Researcher: One arginine stands out on this target, a positive charge on a helix among greasy and small polar side chains. The target is a stress-response A/B barrel domain-containing protein from Burkholderiales, and the starting binder is a nanobody. Both are numbered sequentially along the chain.
Target: MIKHIVMWNIRGETADKKRVSALFVKSRFETLIGVIPGLTSLEVGLDTSGVDYACDVVLYTEFADQQALENYATHPEHLRVKQEIGDLRISRYQVDYPWDVAETVERAI
Starting binder: QVQLQESGGGLVQAGGSLRLSCAASGSKLSSYETTWYRQAPGKQREWVATMLPGGGTVYASSVEGRFTLSRDNAKNTVYLQMNSLKPEDTAVYYCNLLKGTVSYWGQGTQVTVSS

Computed backbone of the complex, before any changes:
Amino acid sequence: MIKHIVMWNIRGETADKKRVSALFVKSRFETLIGVIPGLTSLEVGLDTSGVDYACDVVLYTEFADQQALENYATHPEHLRVKQEIGDLRISRYQVDYPWDVAETVERAI
Amino acid sequence: QVQLQESGGGLVQAGGSLRLSCAASGSKLSSYETTWYRQAPGKQREWVATMLPGGGTVYASSVEGRFTLSRDNAKNTVYLQMNSLKPEDTAVYYCNLLKGTVSYWGQGTQVTVSS
């Protein structure tokens, strides 16, 4: 399994406008649930910390394997979402890493 | 079954204004995201603006400050007020409703801005 985690700062002249835009980004990515092969988990979070070094939005995704992640990068539905939100993202930070699902399942019980 | 009807398109001189309507039947508009897209001949469909169910609005940078979304719940209609129109705003404008994975499209209304 591959975890693909992306964080953005979102354009907005006020906190209220940034929050509306962040909610829009969230809803656009949520349209990918169930339509991207090998995308096994998708969550979008909005920052509540308010610290100076926080990003505004996080995309948390899990993929079955590296091939699924690579296929996602060029999937037509993902490209549609990128086109809809591209203007709103003003900075990007990313971490990808493999994860052992078996350890996670035992710890959750 | 949800049905959408766009209206309010037409021919207008550059600098002019139009108001587009997206009227829905079969469900309450206020439970959906309402999005306007536009498509010019030979180009890909372009996102224009979205109203979230809570009433918050987001605009593409090319139209921000010129276009305004509003909603009339009694008429079950979303409006796109388009001011300071430019020839590059010429396109067929489409309304889309989205809730979760469920999506509905209108048939489009033509906007033509002459110089």
How does the starting binder meet that arginine?

Modeller: It is the target's Arg28. Binder Glu33, in the first CDR loop, forms a salt bridge with it and hydrogen-bonds to the target's Ser27, while framework Tyr37 hydrogen-bonds to Arg28 and the target's Glu84. Nearby, binder Trp47, Thr50 and Val58 rest on the target's Phe24, and Leu52 covers its Val20 and Leu23. Everything here, structures and rankings alike, is computed: a model scores the interfaces it predicts, and no binding has been measured.

Researcher: Take the first mutation, phenylalanine in place of Glu33. It removes the partner of that salt bridge and puts an aromatic ring there instead. What happens?

Modeller: The mutant ranks higher and becomes the current lead, so Phe33 is carried forward. The ring lies against the target's Leu23, Phe24 and Ser27, and binder Thr35 now hydrogen-bonds to Arg28. A likely reason is that an aromatic side chain suits the greasy Leu23 and Phe24 better than a charged one does.

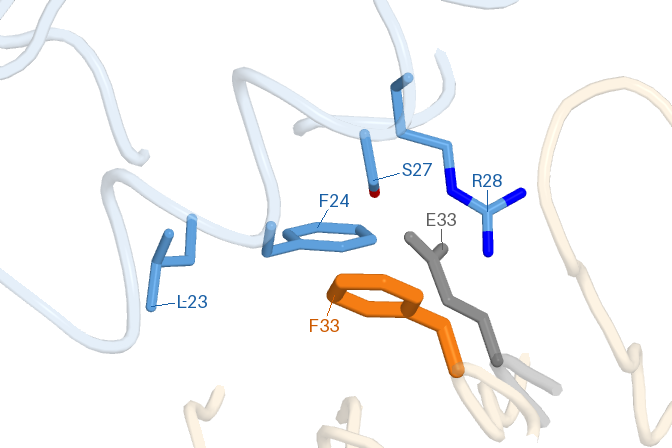
Phenylalanine (orange) in place of binder Glu33 (gray), with the target's Leu23, Phe24, Ser27 and Arg28 in blue. The close-ups each come from a single predicted structure, whose polar contacts are dashed; a bond that most other predictions lack is treated as absent in the text.

Researcher: Now two mutations together on that lead: tryptophan in place of Thr50, which touches the target's Phe24 from the second CDR loop, and serine in place of Leu98, which lies in the third CDR loop against the target's Ser27, Arg28 and Thr31.

Modeller: This mutant ranks far lower, and the lead stays. Trp50 does reach the target's Leu23 and Phe24, but Ser98 holds nothing steadily, the whole pose shifts, and Phe33 loses its contacts. Perhaps the large tryptophan crowds the site, though the pair can't be separated.

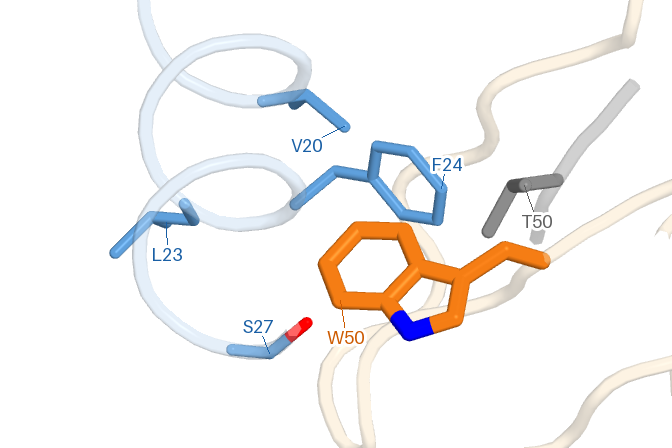
Tryptophan in place of binder Thr50, with the target's Val20, Leu23, Phe24 and Ser27.

Researcher: What about four at once? Leucine replaces Phe33, arginine replaces both Thr50 and Leu52, and valine replaces Leu98. The old side chains cover the target's Val20, Leu23, Phe24, Ser27, Arg28 and Thr31 between them.

Modeller: It is predicted to bind far worse, so none of the four is kept. The model finds no docking arrangement it trusts, which leaves no new contacts to read. Two positive charges facing a greasy patch, with Arg28 close by, are a plausible cause, but the blame can't be divided among the four.

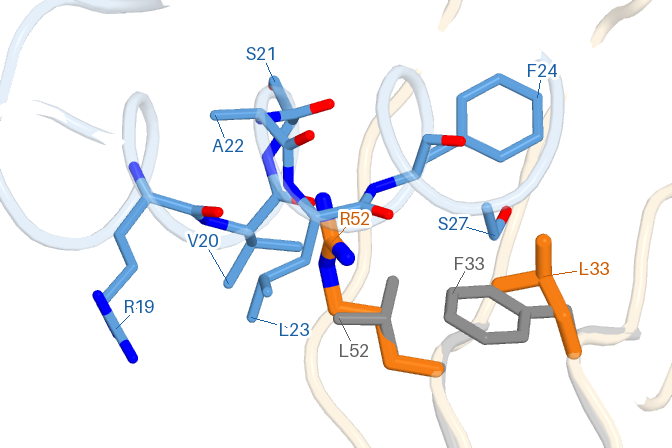
Arginine in place of binder Leu52 and leucine in place of Phe33, laid onto the earlier design's pose, with the target's Val20, Leu23, Phe24 and Ser27 among the residues drawn.

Researcher: Suppose the current lead takes tryptophan in place of Thr35, which hydrogen-bonds to the target's Arg28, and leucine in place of Thr50, which sits on its Phe24.

Modeller: Again the mutant ranks far lower. Its predicted placement is too uncertain to give contacts. Tryptophan is much bigger than threonine and may simply not fit at position 35, but leucine at 50 could share the fault.

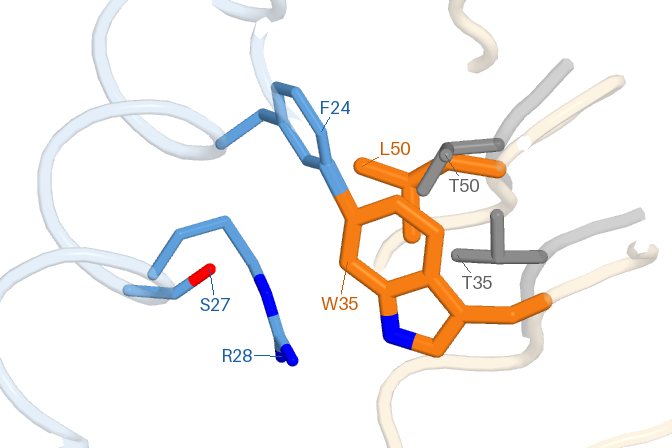
Tryptophan in place of binder Thr35 and leucine in place of Thr50, with the target's Phe24, Ser27 and Arg28.

Researcher: Try a single mutation in the third CDR loop: arginine in place of Thr101, which only grazes the target's Glu30 and Thr31.

Modeller: It ranks level with the current lead, which therefore stays unchanged. Arg101 does find more to hold, resting on the target's Thr31 and Ile33 and hydrogen-bonding to the backbone of Ile33. Its long side chain probably explains the extra reach, yet the added contacts bring no predicted gain.

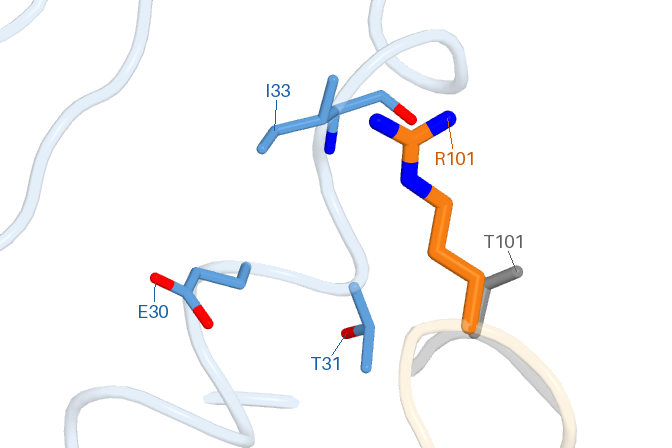
Arginine in place of binder Thr101, with the target's Glu30, Thr31 and Ile33.

Researcher: Next comes another set of four: serine for Thr50, aspartate for Leu52, proline for Gly56 and lysine for Asn96. Thr50 sits on the target's Phe24, Leu52 on Val20 and Leu23, Gly56 brushes Val20, and Asn96 hydrogen-bonds to Arg28.

Modeller: The set is predicted to bind far worse, and the lead is untouched. No trustworthy pose comes out. Aspartate would put a charge where leucine met greasy side chains, which may be part of the trouble, but nothing here isolates it.

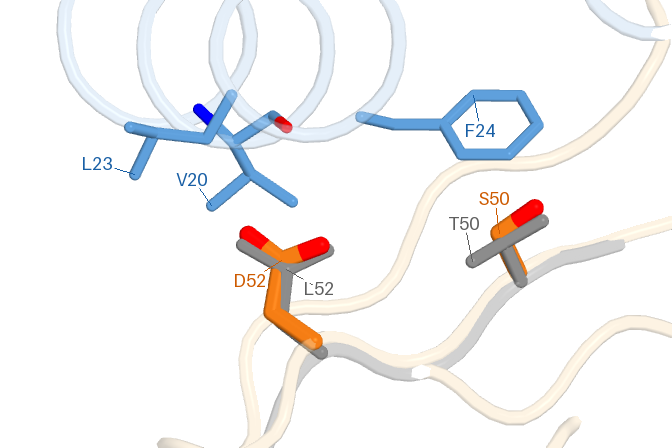
Aspartate in place of binder Leu52 and serine in place of Thr50, laid onto the earlier design's pose, with the target's Val20, Leu23 and Phe24.

Researcher: Then threonine in place of Asn96, giving up its hydrogen bond to the target's Arg28, together with phenylalanine in place of Leu98, which covers Ser27, Arg28 and Thr31.

Modeller: This pair ranks about even with the lead, so neither mutation is adopted. Thr96 has no steady partner, while Phe98 lies on the target's Arg28 and Glu84. The backbone of binder Gly100 now hydrogen-bonds to Arg28, which may help make up for the bond lost at 96.

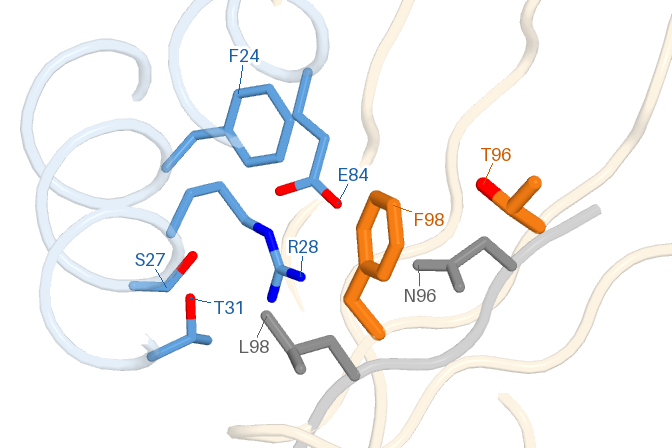
Phenylalanine in place of binder Leu98 and threonine in place of Asn96, with the target's Phe24, Ser27, Arg28, Thr31 and Glu84.

Researcher: Back to position 101, with glycine in place of Thr101. The threonine only skims the target's Glu30 and Thr31, so is there much to lose?

Modeller: Some, apparently: the mutant ranks lower. Gly101 touches nothing steadily, and contacts disappear elsewhere, including Phe33 on the target's Leu23 and Trp47 on its Gly86. Glycine is the most flexible residue, so a looser loop is one possible reason.

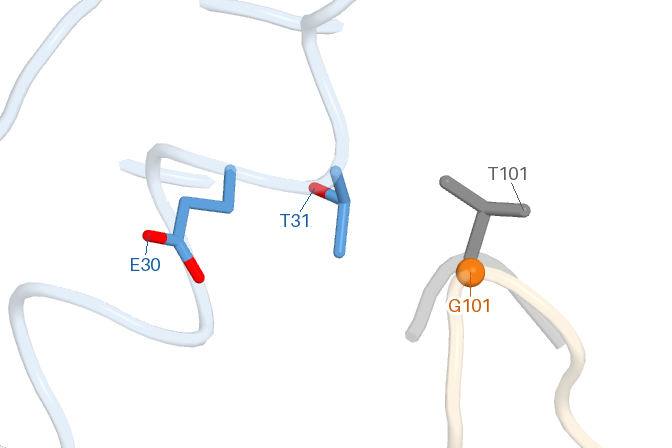
Glycine in place of binder Thr101, with the target's Glu30 and Thr31.

Researcher: Here is a conservative one: methionine in place of Leu52, the second-loop residue on the target's Val20 and Leu23. Both side chains are greasy and similar in size.

Modeller: Even so, it is predicted to bind worse, and Leu52 remains in the lead. Met52 touches the same two target residues, so the contacts don't explain the drop. Methionine's greater flexibility may cost something, but that is only a guess.

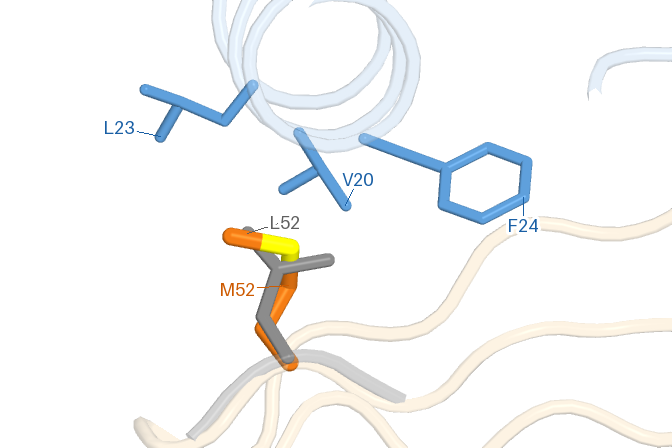
Methionine in place of binder Leu52, with the target's Val20, Leu23 and Phe24.

Researcher: And isoleucine in place of Leu52, combined with arginine in place of Thr101? The old residues are the same leucine on Val20 and Leu23, and the threonine that hardly meets Glu30 and Thr31.

Modeller: The double mutant ranks higher. It becomes the current lead, carrying Ile52 and Arg101 alongside Phe33. Ile52 rests on the target's Val20 alone, Arg101 lies on Ile33, and binder Thr35 gains contact with Phe24. Arginine at 101 ranked level by itself, so isoleucine, a stiffer greasy side chain, may contribute. It isn't tested alone, however, so the gain belongs to the pair.

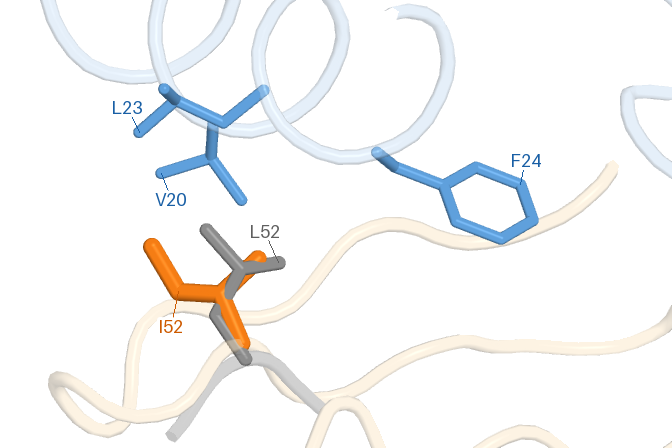
Isoleucine in place of binder Leu52, with the target's Val20, Leu23 and Phe24.

Researcher: On this new lead, put serine in place of Gly56, which only brushes the target's Val20, and glutamate in place of Leu98, which lies on Ser27, Arg28 and Thr31. Could the glutamate pair with Arg28?

Modeller: The predictions don't support that: the mutant ranks far lower, and the model can't place it with confidence. Swapping a greasy side chain for a charged one may be the larger disturbance, although the serine came along too.

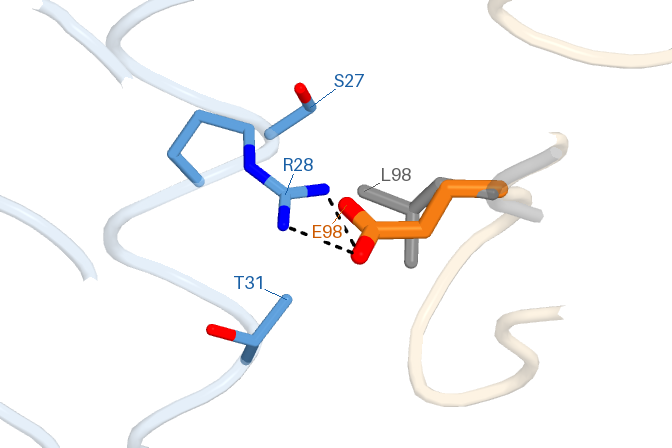
Glutamate in place of binder Leu98, with the target's Ser27, Arg28 and Thr31.

Researcher: What if Leu98 becomes methionine instead, with nothing else changed?

Modeller: There is no real change in rank, and Leu98 stays in the lead. Met98 rests on the target's Phe24 and Arg28. The backbone of Gly100 gains a hydrogen bond to Arg28, while Thr35 and Tyr37 lose theirs. Methionine is also greasy and of similar size, which fits the even result.

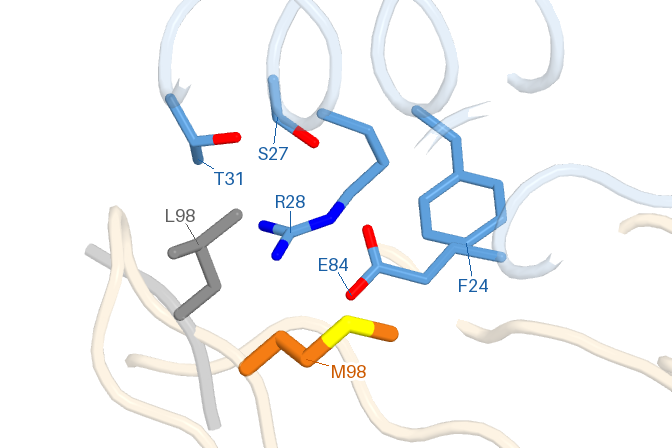
Methionine in place of binder Leu98, with the target's Phe24, Ser27, Arg28, Thr31 and Glu84.

Researcher: Now tyrosine in place of Asn96, the residue hydrogen-bonded to the target's Arg28, and asparagine in place of Gly100, which lightly touches Thr31.

Modeller: That mutant is predicted to bind far worse. Tyr96 lies on the target's Thr31 and no longer bonds to Arg28, Asn100 only skims Glu30, and Phe33 comes away from Phe24. Losing the bond at 96 can't be the whole story, because the pair with threonine there ranked level. Tyrosine's bulk is a candidate, with asparagine's part unresolved.

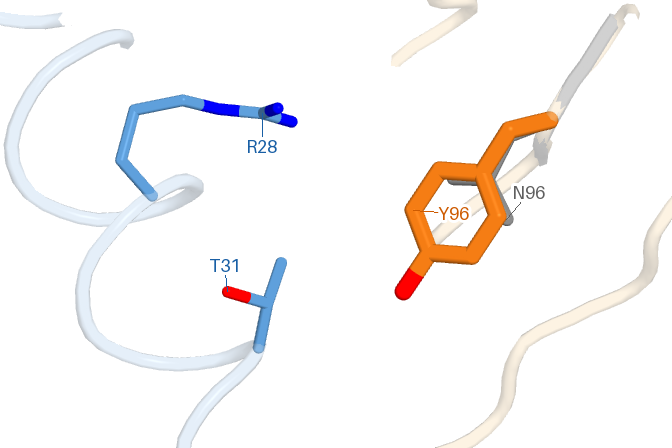
Tyrosine in place of binder Asn96, the old binder laid onto the new pose, with the target's Arg28 and Thr31.

Researcher: Consider aspartate in place of Asn96 instead, plus isoleucine in place of Thr57, which just brushes the target's Val20.

Modeller: This one ranks about the same as the lead, which doesn't change. Asp96 makes a salt bridge with the target's Arg28 but also sits near Glu84, another negative charge. Ile57 brushes Val20 as threonine did. Attraction to one charge and repulsion from the other may roughly cancel.

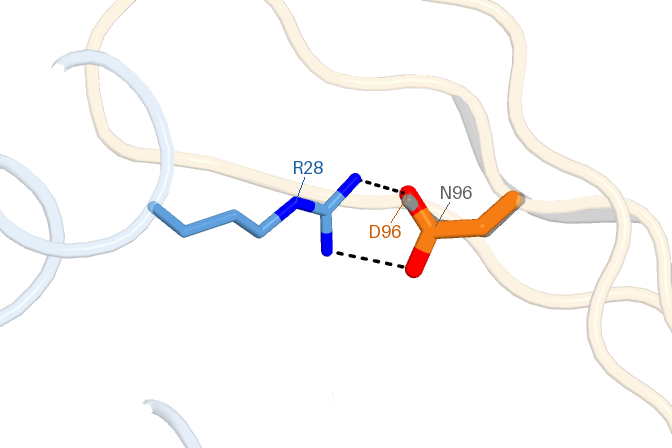
Aspartate in place of binder Asn96, with the target's Arg28.

Researcher: Position 52 again: phenylalanine in place of Ile52, which rests on the target's Val20. An aromatic ring worked at 33, so does it work here?

Modeller: It doesn't carry over. The mutant ranks far lower, with no dependable pose to examine. The ring is larger than isoleucine and may have no room at this spot.

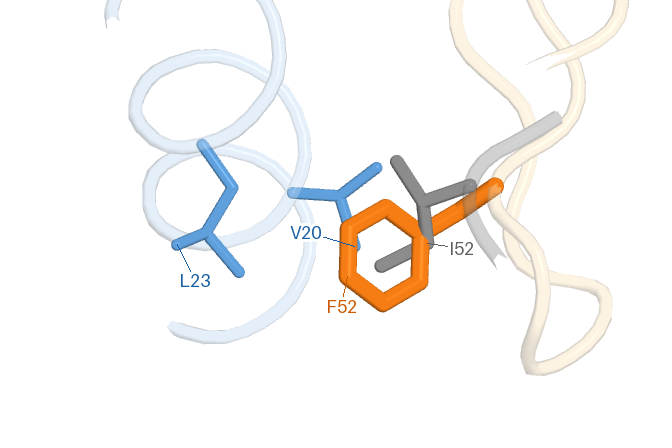
Phenylalanine in place of binder Ile52, with the target's Val20 and Leu23.

Researcher: Isoleucine did come along with a gain at 52. What about isoleucine in place of Leu98, on the target's Ser27, Arg28 and Thr31?

Modeller: It is predicted to bind worse. Ile98 keeps only Arg28, and elsewhere Phe33 loses Leu23 while Thr35 loses both Phe24 and Arg28. Isoleucine branches close to the backbone and is shorter than methionine, so it may reach less well from this position.

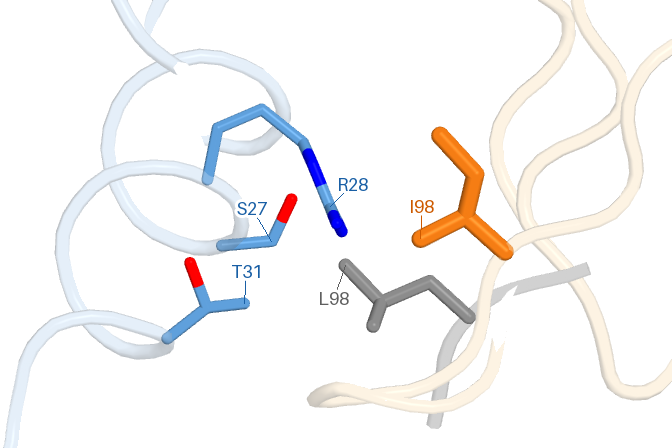
Isoleucine in place of binder Leu98, with the target's Ser27, Arg28 and Thr31.

Researcher: Now a group of four on the current lead: aspartate for Ser31, which has no steady contact; serine for Thr35, which meets the target's Phe24 and hydrogen-bonds to Arg28; alanine for Val58, on Val20 and Ser21; and methionine for Leu98, on Ser27, Arg28 and Thr31.

Modeller: The group ranks higher, and all four are carried forward in a new current lead. Met98 lies on the target's Arg28 and Glu84, Ala58 keeps Ser21, Ser35 barely meets Phe24, and Asp31 still touches nothing steadily. Trp47 gains Ile85, and Ser61 gains Arg11. Methionine alone ranked level, so it doesn't account for the gain by itself. Smaller side chains at 35 and 58 may let the binder settle more closely, but the four aren't separated.

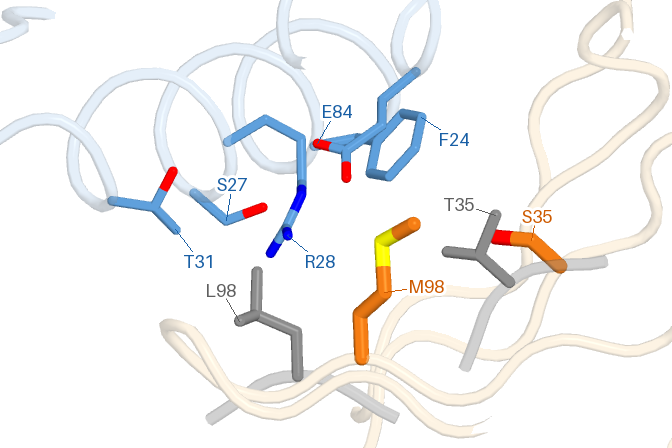
Methionine in place of binder Leu98 and serine in place of Thr35, with the target's Phe24, Ser27, Arg28, Thr31 and Glu84.

Researcher: Given the charges nearby, try glutamine in place of Met98, which rests on the target's Arg28 and Glu84.

Modeller: The mutant ranks lower, so methionine stays. Gln98 hydrogen-bonds to Arg28 and still lies against it, but its contact with Glu84 is gone, as is the Gly100 backbone bond to Arg28. A polar side chain here probably gives up useful greasy surface, and one new hydrogen bond doesn't make up for it.

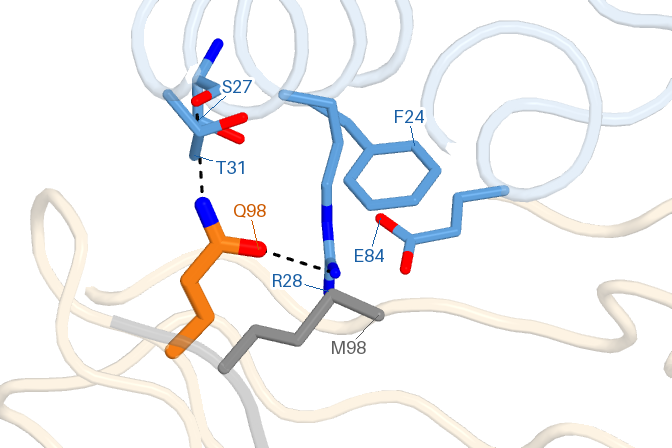
Glutamine in place of binder Met98, with the target's Phe24, Ser27, Arg28, Thr31 and Glu84.

Researcher: Another four: isoleucine for Phe33, on the target's Leu23, Phe24 and Ser27; alanine for Ile52, on Val20; valine for Thr57, which brushes Val20; and tyrosine for Arg101, which rests on Thr31 and hydrogen-bonds to the backbone of Ile33.

Modeller: It is predicted to bind far worse, and the interface can't be placed reliably. Alanine and isoleucine together offer less greasy surface than the residues they replace, which may matter, but no single mutation can be blamed.

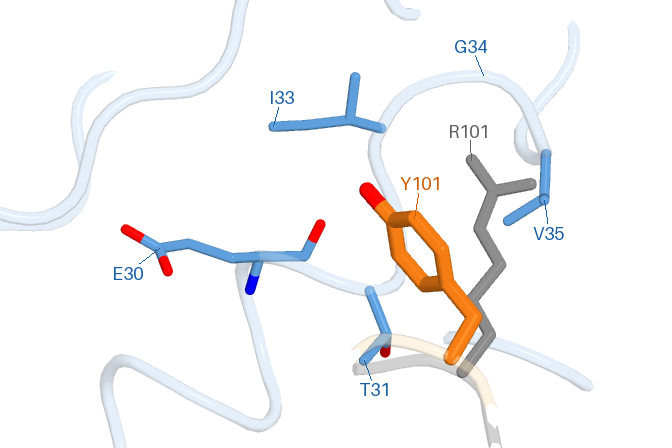
Tyrosine in place of binder Arg101, laid onto the earlier design's pose, with the target's Glu30, Thr31, Ile33, Gly34 and Val35.

Researcher: That completes the series. Which design is best?

Modeller: The current lead, with Asp31, Phe33, Ser35, Ile52, Ala58, Met98 and Arg101. It ranks far higher than the starting binder, and its predicted interface is confident.
Final design: QVQLQESGGGLVQAGGSLRLSCAASGSKLSDYFTSWYRQAPGKQREWVATMIPGGGTAYASSVEGRFTLSRDNAKNTVYLQMNSLKPEDTAVYYCNLMKGRVSYWGQGTQVTVSS

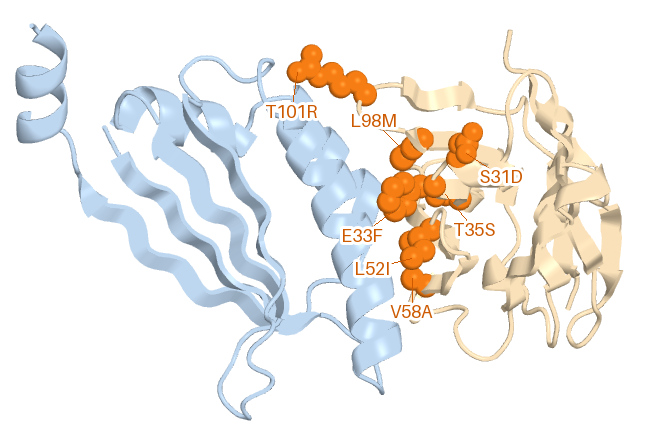
The whole final complex, target pale blue and binder pale orange, with the side chains that differ from the start as orange spheres.

Researcher: So what does this target want from a binder?

Modeller: The predictions favor a greasy core with polar contacts around it. At binder position 33, an aromatic phenylalanine on the target's Leu23, Phe24 and Ser27 outranks a glutamate paired with Arg28. Leucine and isoleucine there appear only in failed groups, so they remain unjudged.

Position 52 wants a greasy side chain of the right shape against Val20. Isoleucine is in the best design, while methionine ranks below leucine and phenylalanine does far worse than isoleucine. Arginine, aspartate and alanine fail only in company.

Position 98, over Arg28, favors a flexible or flat greasy side chain. Leucine and methionine rank level, as does phenylalanine when paired with threonine at 96. Isoleucine and glutamine rank lower, and serine and glutamate appear in poor pairs.

At 101, arginine can reach Thr31 and Ile33, threonine is tolerated, and glycine is best avoided. Position 96 accepts asparagine, and threonine or aspartate within level pairs; tyrosine is doubtful. Small residues are the safer choice at 35 and 50, though the bulky swaps there were never tried alone.

Around this core, keep framework Tyr37 on Glu84, Trp47 across Phe24 and Ile85, and Ser61 and Glu64 at Arg11. None of these four was varied, so their value is inferred from contacts alone. Above all, the predictions warn against pursuing Arg28 with charge or hydrogen bonds at the expense of the greasy contacts beside it.